Researcher: What is the target, and where does the binder sit?

Modeller: It is 15-hydroxyprostaglandin dehydrogenase [NAD(+)] from Entelegynae spiders, possibly just one domain of it. An antibody Fv is modelled against a glutamate-rich helix and the loop after it. All structures and outcomes here are computed predictions, with nothing measured in a lab.

Researcher: These are the sequences, numbered sequentially along each chain.

Target: MSNVPVAIVTGGAQGLGAAICIELLKQGYKVCVADIQEYKGKHFVHQQEEEFGSENVIFSACDVTKESDYISTFELTLKTFHRVDVLINNAGILLEQDPHTLLSVNLLGPIIGCQTAFKYMGKS

Starting Fv: VH: QVQLVQSGAEVKKPGSSVKVSCKASGYTQNLRRIHWVRQAPGQGLEWIGYINSRSDLWEYNQNFKDKATITADESTNTAYMELSSLRSEDTAFYFCARIDNSKDYWGQGTTVTVSS VL: DIQLTQSPSSLSASVGDRVTMSCKSSQSLDSLFNGNNYPAWYQQKPGKAPKLLIYWNSKRQSGVPSRFSGSGSGTDFTLTISSLQPEDIATYYCHQRFSMRTFGGGTKLEIK

Modelled complex:
Amino acid sequence: MSNVPVAIVTGGAQGLGAAICIELLKQGYKVCVADIQEYKGKHFVHQQEEEFGSENVIFSACDVTKESDYISTFELTLKTFHRVDVLINNAGILLEQDPHTLLSVNLLGPIIGCQTAFKYMGKS
Amino acid sequence: QVQLVQSGAEVKKPGSSVKVSCKASGYTQNLRRIHWVRQAPGQGLEWIGYINSRSDLWEYNQNFKDKATITADESTNTAYMELSSLRSEDTAFYFCARIDNSKDYWGQGTTVTVSS
Amino acid sequence: DIQLTQSPSSLSASVGDRVTMSCKSSQSLDSLFNGNNYPAWYQQKPGKAPKLLIYWNSKRQSGVPSRFSGSGSGTDFTLTISSLQPEDIATYYCHQRFSMRTFGGGTKLEIK
């Protein structure tokens, strides 16, 4: 499906991220749900497979503070859907009081995501 | 074209067990997700549970968590539901079903009759 | 868990009649982002597996005649048959496909 747009959504297993995934699927996107919460993410993807088709949604375990997890997520998405058109850097934490964790997820995560996206989307 | 073909009718005594199979045919991919639903005579539909063997997920209706065991064998493209400690109220039609992309595929149903 | 209550439990009508039946949920099924929580409607004839008619509240499944329509929001949902045909004699179930799936009790439709 070379004409079907493909998105990766970080933090996609619950909350706003899950809602973004559902809306993208409703608009005809294929979606990689990227989240550190493996059980929640797999459960969410199971539900979306039934509504939108198993060929249109996948899960990738992804800690957005780790470049290797972003790489694995992009590689899985490219292997499965053959393109990546959008990265939605949605992962974030609001109620975390540890500043190191807060900055790692909310700032470093999007930076690593953007850098990884340039690697896989910029010249492809 | 996906078709789900279930094993034949069973007559069982109280206290025994039964294993109903559901084989996918007409496509080449492994059966990964299946639901089981029962219908007692003259009654409505009752969801039993599902398995998603790709994701190692399963859930059961709490009324069936100690009654039913759902498994899948990807090598034969077949799912199973085993009912244990059968009682007369377990007499029913049992259906397997797969839902994908908002499309339904149902087995033909298997009658399980539990009588003395 | 969400409970679905269907009414009436049985319904008798003549060929050509407009037929409606109700499904009420114990919690709102509205979604801000899509219809994943909206009920589906199934038709079941005696001795046969259920057949999906309507999903996401109002979307007809392929091959379903246009006389079938679904509507509603919040907790109140309706299946309508605009002009009853003899082959529509069946029991109709509403069903929600979200986690811990639930069927309504059914509405049995008969011809007068």

What does VH N101V do?

Modeller: In CDR-H3, N101 makes backbone-to-backbone hydrogen bonds with target E49 and E50 and rests against F52 and G53. The mutant ranks far worse than the starting Fv, which remains the parent, the design each new mutant builds on. No reliable pose emerges. Valine branches close to the backbone and may hinder that pairing.

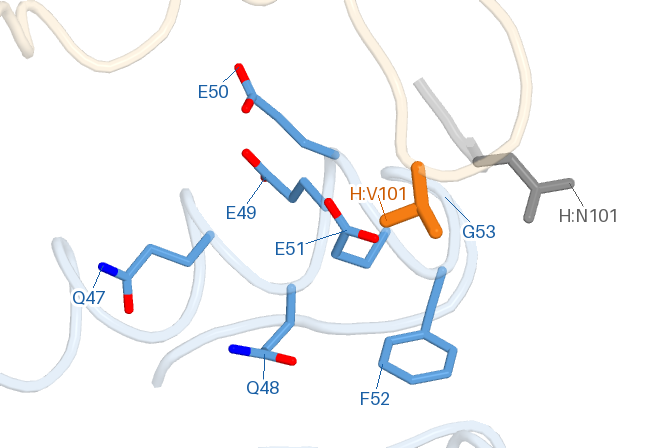
VH N101V laid onto the parent's pose near target E49 to G53, with the old side chain gray, the new one orange and target residues blue. These views use one predicted model apiece and draw its polar contacts as dashes; the text counts only contacts that most of the models share.

Researcher: And VH R33N?

Modeller: This CDR-H1 arginine lies against target H46 and forms a salt bridge with E49. The mutant ranks better and becomes the parent. Asparagine gives up the bridge but touches both H46 and E50, so a compact, neutral side chain may fit more easily against the helix.

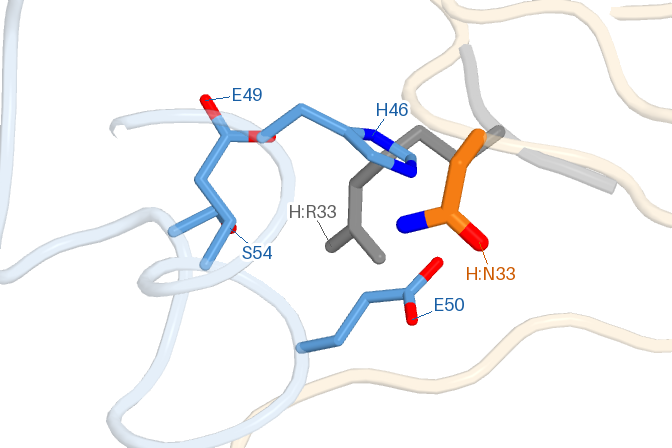
VH R33N beside target H46, E49, E50 and S54.

Researcher: What about VH R32I/D100S?

Modeller: VH R32 hydrogen-bonds to target S54 and pairs with E55. VH D100 contacts target G53 and bonds to both the backbone and side chain of S54. This pair ranks far worse and is dropped. It cannot be placed with confidence, perhaps because two polar links to the target loop change at once.

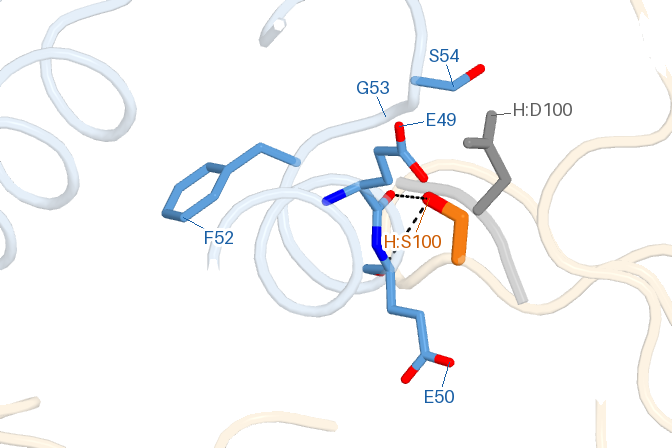
VH D100S near target E49, E50, G53 and S54.

Researcher: How does VH D100K/VL F98N fare?

Modeller: VH D100 holds target S54, while VL F98 only grazes Q47. The parent stays, as the mutant ranks far worse, with no dependable pose. Lysine cannot accept hydrogen bonds as aspartate does, which is a plausible cause, though the two mutations aren't separated.

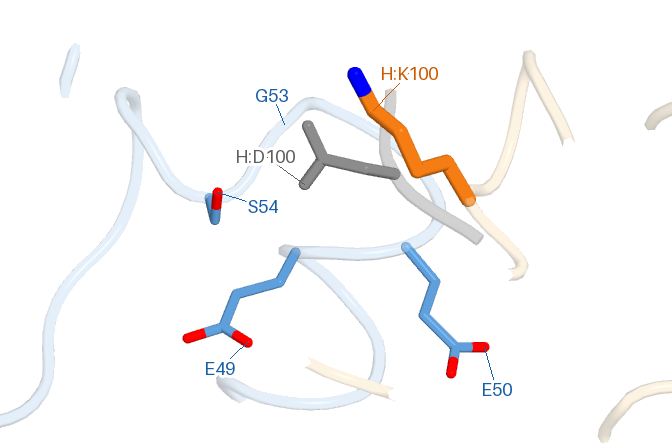
VH D100K laid onto the parent's pose near target E49, E50, G53 and S54.

Researcher: What happens with VH S55L?

Modeller: The serine, in CDR-H2, just brushes target K42. Leucine ranks better and is carried forward. It lies across K42, V45 and H46, probably burying a nonpolar patch formed by the lysine's carbon chain, the valine and the histidine ring.

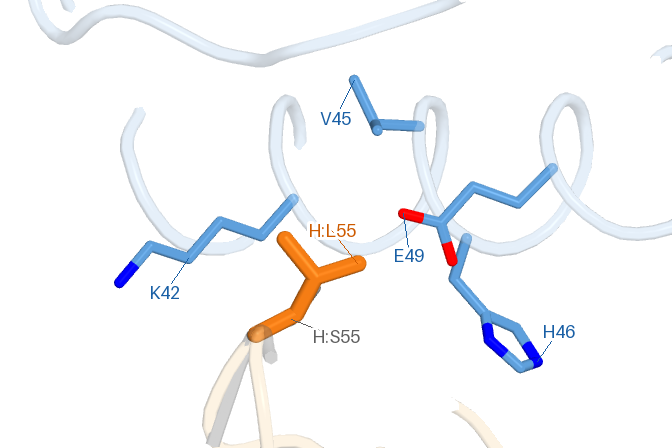
VH S55L with target K42, V45, H46 and E49.

Researcher: And VH Y50L/VL N36D?

Modeller: VH Y50 sits against target H46, and VL N36 against E51. The ranking is about level, so the parent is kept. Leucine still reaches H46, while the aspartate finds no lasting partner. Elsewhere, contacts with target L16 and Q47 appear as others with G53 and I22 go, so gains and losses may cancel.

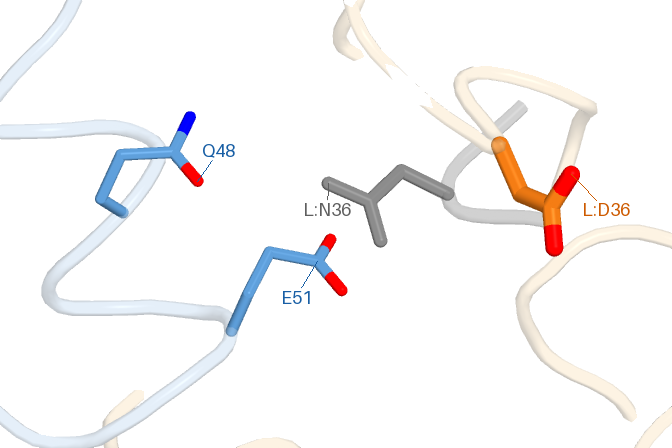
VL N36D near target Q48 and E51.

Researcher: What does VH N101V do on this parent?

Modeller: VH N101 still pairs with the backbone of target E49 and E50 and touches F52 and G53. The mutant ranks worse and is set aside. Valine keeps the E50 bond but loses the E49 one and leans on E50 and E51 instead. Nearby, VH I99 loses its E50 contact and VH S102 both its hydrogen bonds, suggesting that valine unsettles this stretch of CDR-H3.

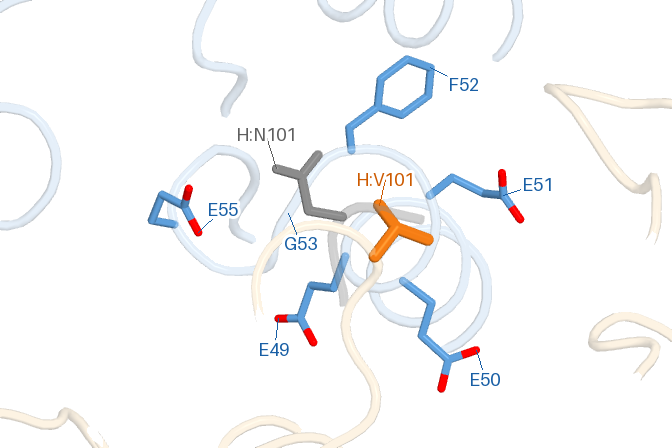
VH N101V alongside target E49 to G53 and E55.

Researcher: What about VH N33D/I99L?

Modeller: In the parent, VH N33 touches target H46, and VH I99 touches E50. Together the mutations rank far worse, and neither is kept. There is no trustworthy pose to inspect. Aspartate might be repelled by target E49 and E50, leucine might fit poorly, or both.

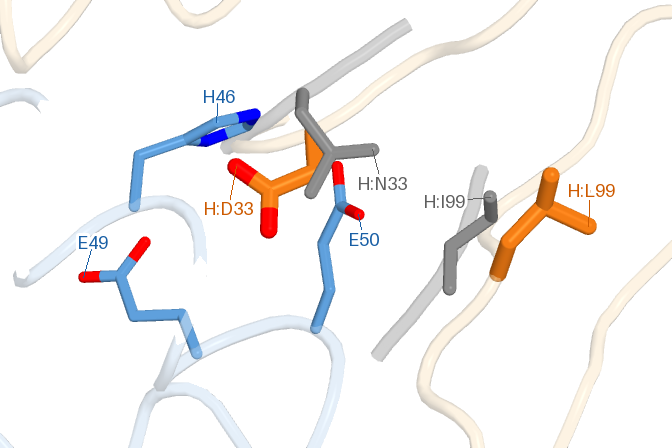
VH N33D/I99L near target H46, E49 and E50.

Researcher: And VH R32L/L55G?

Modeller: VH R32 hydrogen-bonds to target S54, and VH L55 covers K42, V45 and H46. This mutant ranks far worse, leaving the parent in place. Neither new residue holds a steady contact, and the pose moves. VH N52 loses its bonds to target H46 and E49, and VH L57 comes off Y39. The two old side chains may help seat the Fv, but their shares are unclear.

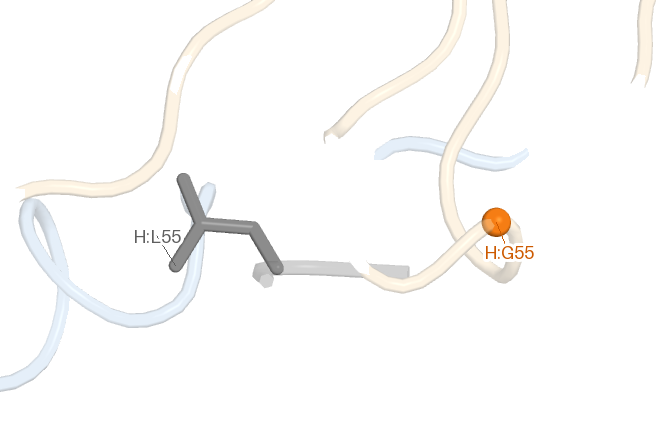
VH L55G, with the parent laid onto the new pose and no target residue near enough to draw.

Researcher: How about VH N101V/S102R?

Modeller: Beside VH N101 and its bonds to target E49 and E50, VH S102 bonds to the backbone of E50 and E51. The combination ranks worse and is not adopted. Arginine preserves serine's bonds and adds contact with E51. Valine again lacks the E49 bond and the G53 contact, which makes it the likelier cause.

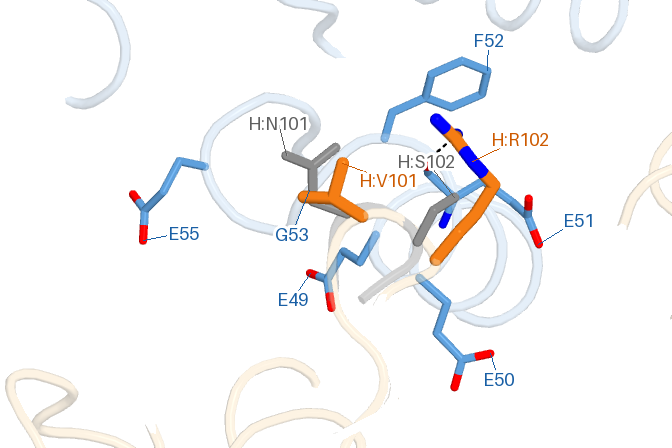
VH N101V/S102R beside target E49 to G53 and E55.

Researcher: What comes of VH N52D/VL F98L?

Modeller: VH N52 hydrogen-bonds to target H46 and E49, and VL F98 skims Q47. The mutant ranks better and takes over as parent. Aspartate keeps the H46 bond but sits near the like-charged E49, and leucine hardly reaches Q47 either. VH R54 gains contact with target S54, while VH R32, N33 and L55 each lose some packing. These contacts don't explain the improvement, and neither mutation can be credited alone.

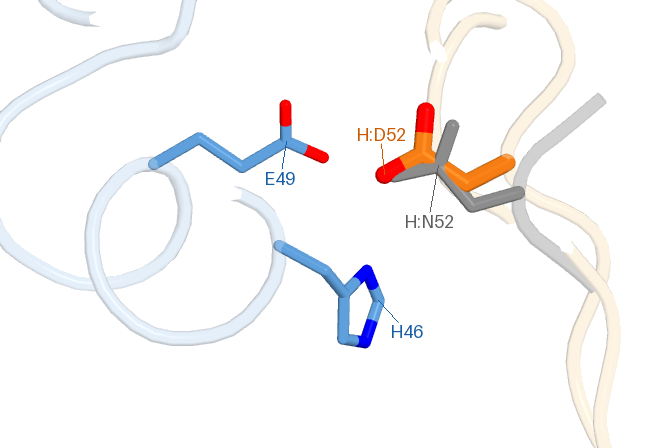
VH N52D with target H46 and E49.

Researcher: And VH D100S by itself?

Modeller: The aspartate touches target G53 and bonds to S54, despite the negative E55 nearby. Serine ranks far worse, so aspartate stays. The serine makes only glancing contact with E49, E50 and G53, and VH I99 and N101 lose contacts too. The S54 bonds probably hold CDR-H3 in position, consistent with both earlier mutants that replace D100.

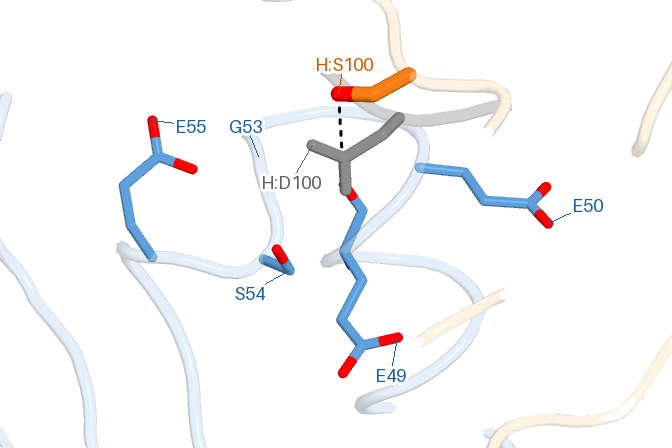
VH D100S near target E49, E50, G53, S54 and E55.

Researcher: What does VL R97N do?

Modeller: In CDR-L3, R97 bonds through its backbone to target Q47 and forms a salt bridge with E50. The mutant ranks worse and is discarded. Asparagine retains the backbone bond but has no charge for the bridge. New hydrogen bonds elsewhere, to target H43 and E51, apparently don't compensate.

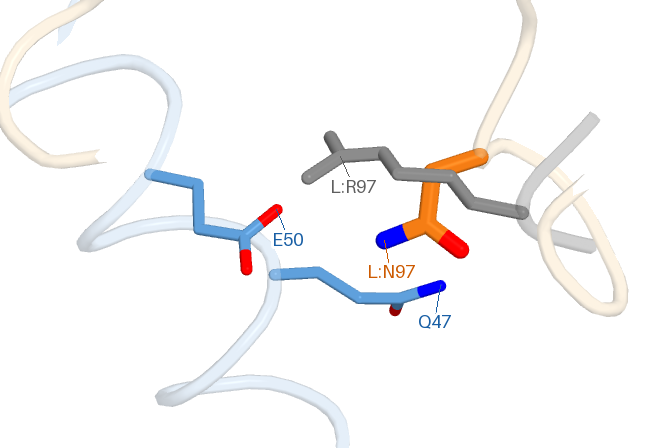
VL R97N beside target Q47 and E50.

Researcher: And VH N33S?

Modeller: In this parent, VH N33 hydrogen-bonds to target E50. With serine the design ranks worse, so asparagine remains. Serine also bonds to E50, while VH D100 leaves target G53 and VH R32 gains contact with S54. These changes offer no clear explanation.

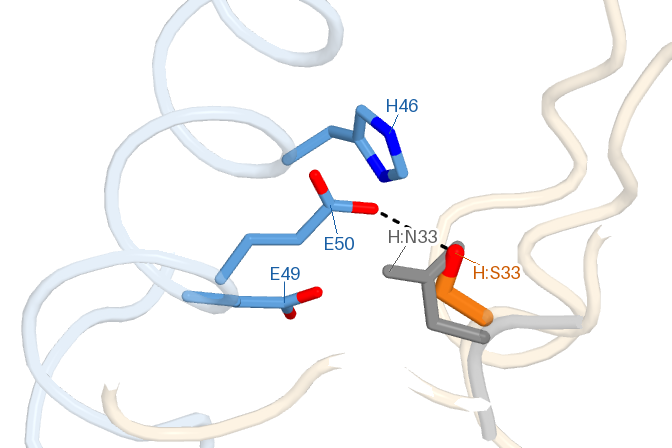
VH N33S with target H46, E49 and E50.

Researcher: Which design is best overall?

Modeller: The one carrying VH R33N/N52D/S55L and VL F98L. It ranks far better than the start, and its interface is predicted with confidence.

Final Fv: VH: QVQLVQSGAEVKKPGSSVKVSCKASGYTQNLRNIHWVRQAPGQGLEWIGYIDSRLDLWEYNQNFKDKATITADESTNTAYMELSSLRSEDTAFYFCARIDNSKDYWGQGTTVTVSS VL: DIQLTQSPSSLSASVGDRVTMSCKSSQSLDSLFNGNNYPAWYQQKPGKAPKLLIYWNSKRQSGVPSRFSGSGSGTDFTLTISSLQPEDIATYYCHQRLSMRTFGGGTKLEIK

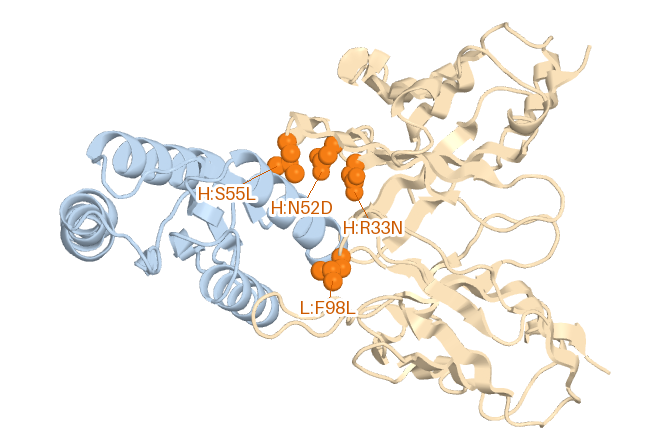
The whole final complex, with the target pale blue, the binder pale orange and side chains that differ from the start as orange spheres.

Researcher: So what does this target want from a binder?

Modeller: The predictions favor a CDR-H3 that follows the end of the helix into the loop, with aspartate at VH 100 bonding to target S54 and asparagine at VH 101 supporting backbone pairing with E49 and E50. Target E50 is surrounded by hydrogen bonds from VH N33 and H35, packing from VH I99, and salt bridges from VL R97 and R101. Charge preference depends on position: arginine beats asparagine at VL 97, while the reverse holds at VH 33.

They also favor leucine at VH 55, covering target V45 and H46 alongside VH Y50 and L57. VH D52 bonds to H46, though it is supported only together with VL L98. In the final model, VL W56 lies over target E51 and F52, and VL F33 over G15, L16 and A19.

The predictions argue against replacing VH D100 or VL R97, and against valine at VH 101 or serine at VH 33. On the weaker evidence of paired mutations, they also disfavor nonpolar residues at VH 32, aspartate at VH 33 and glycine at VH 55.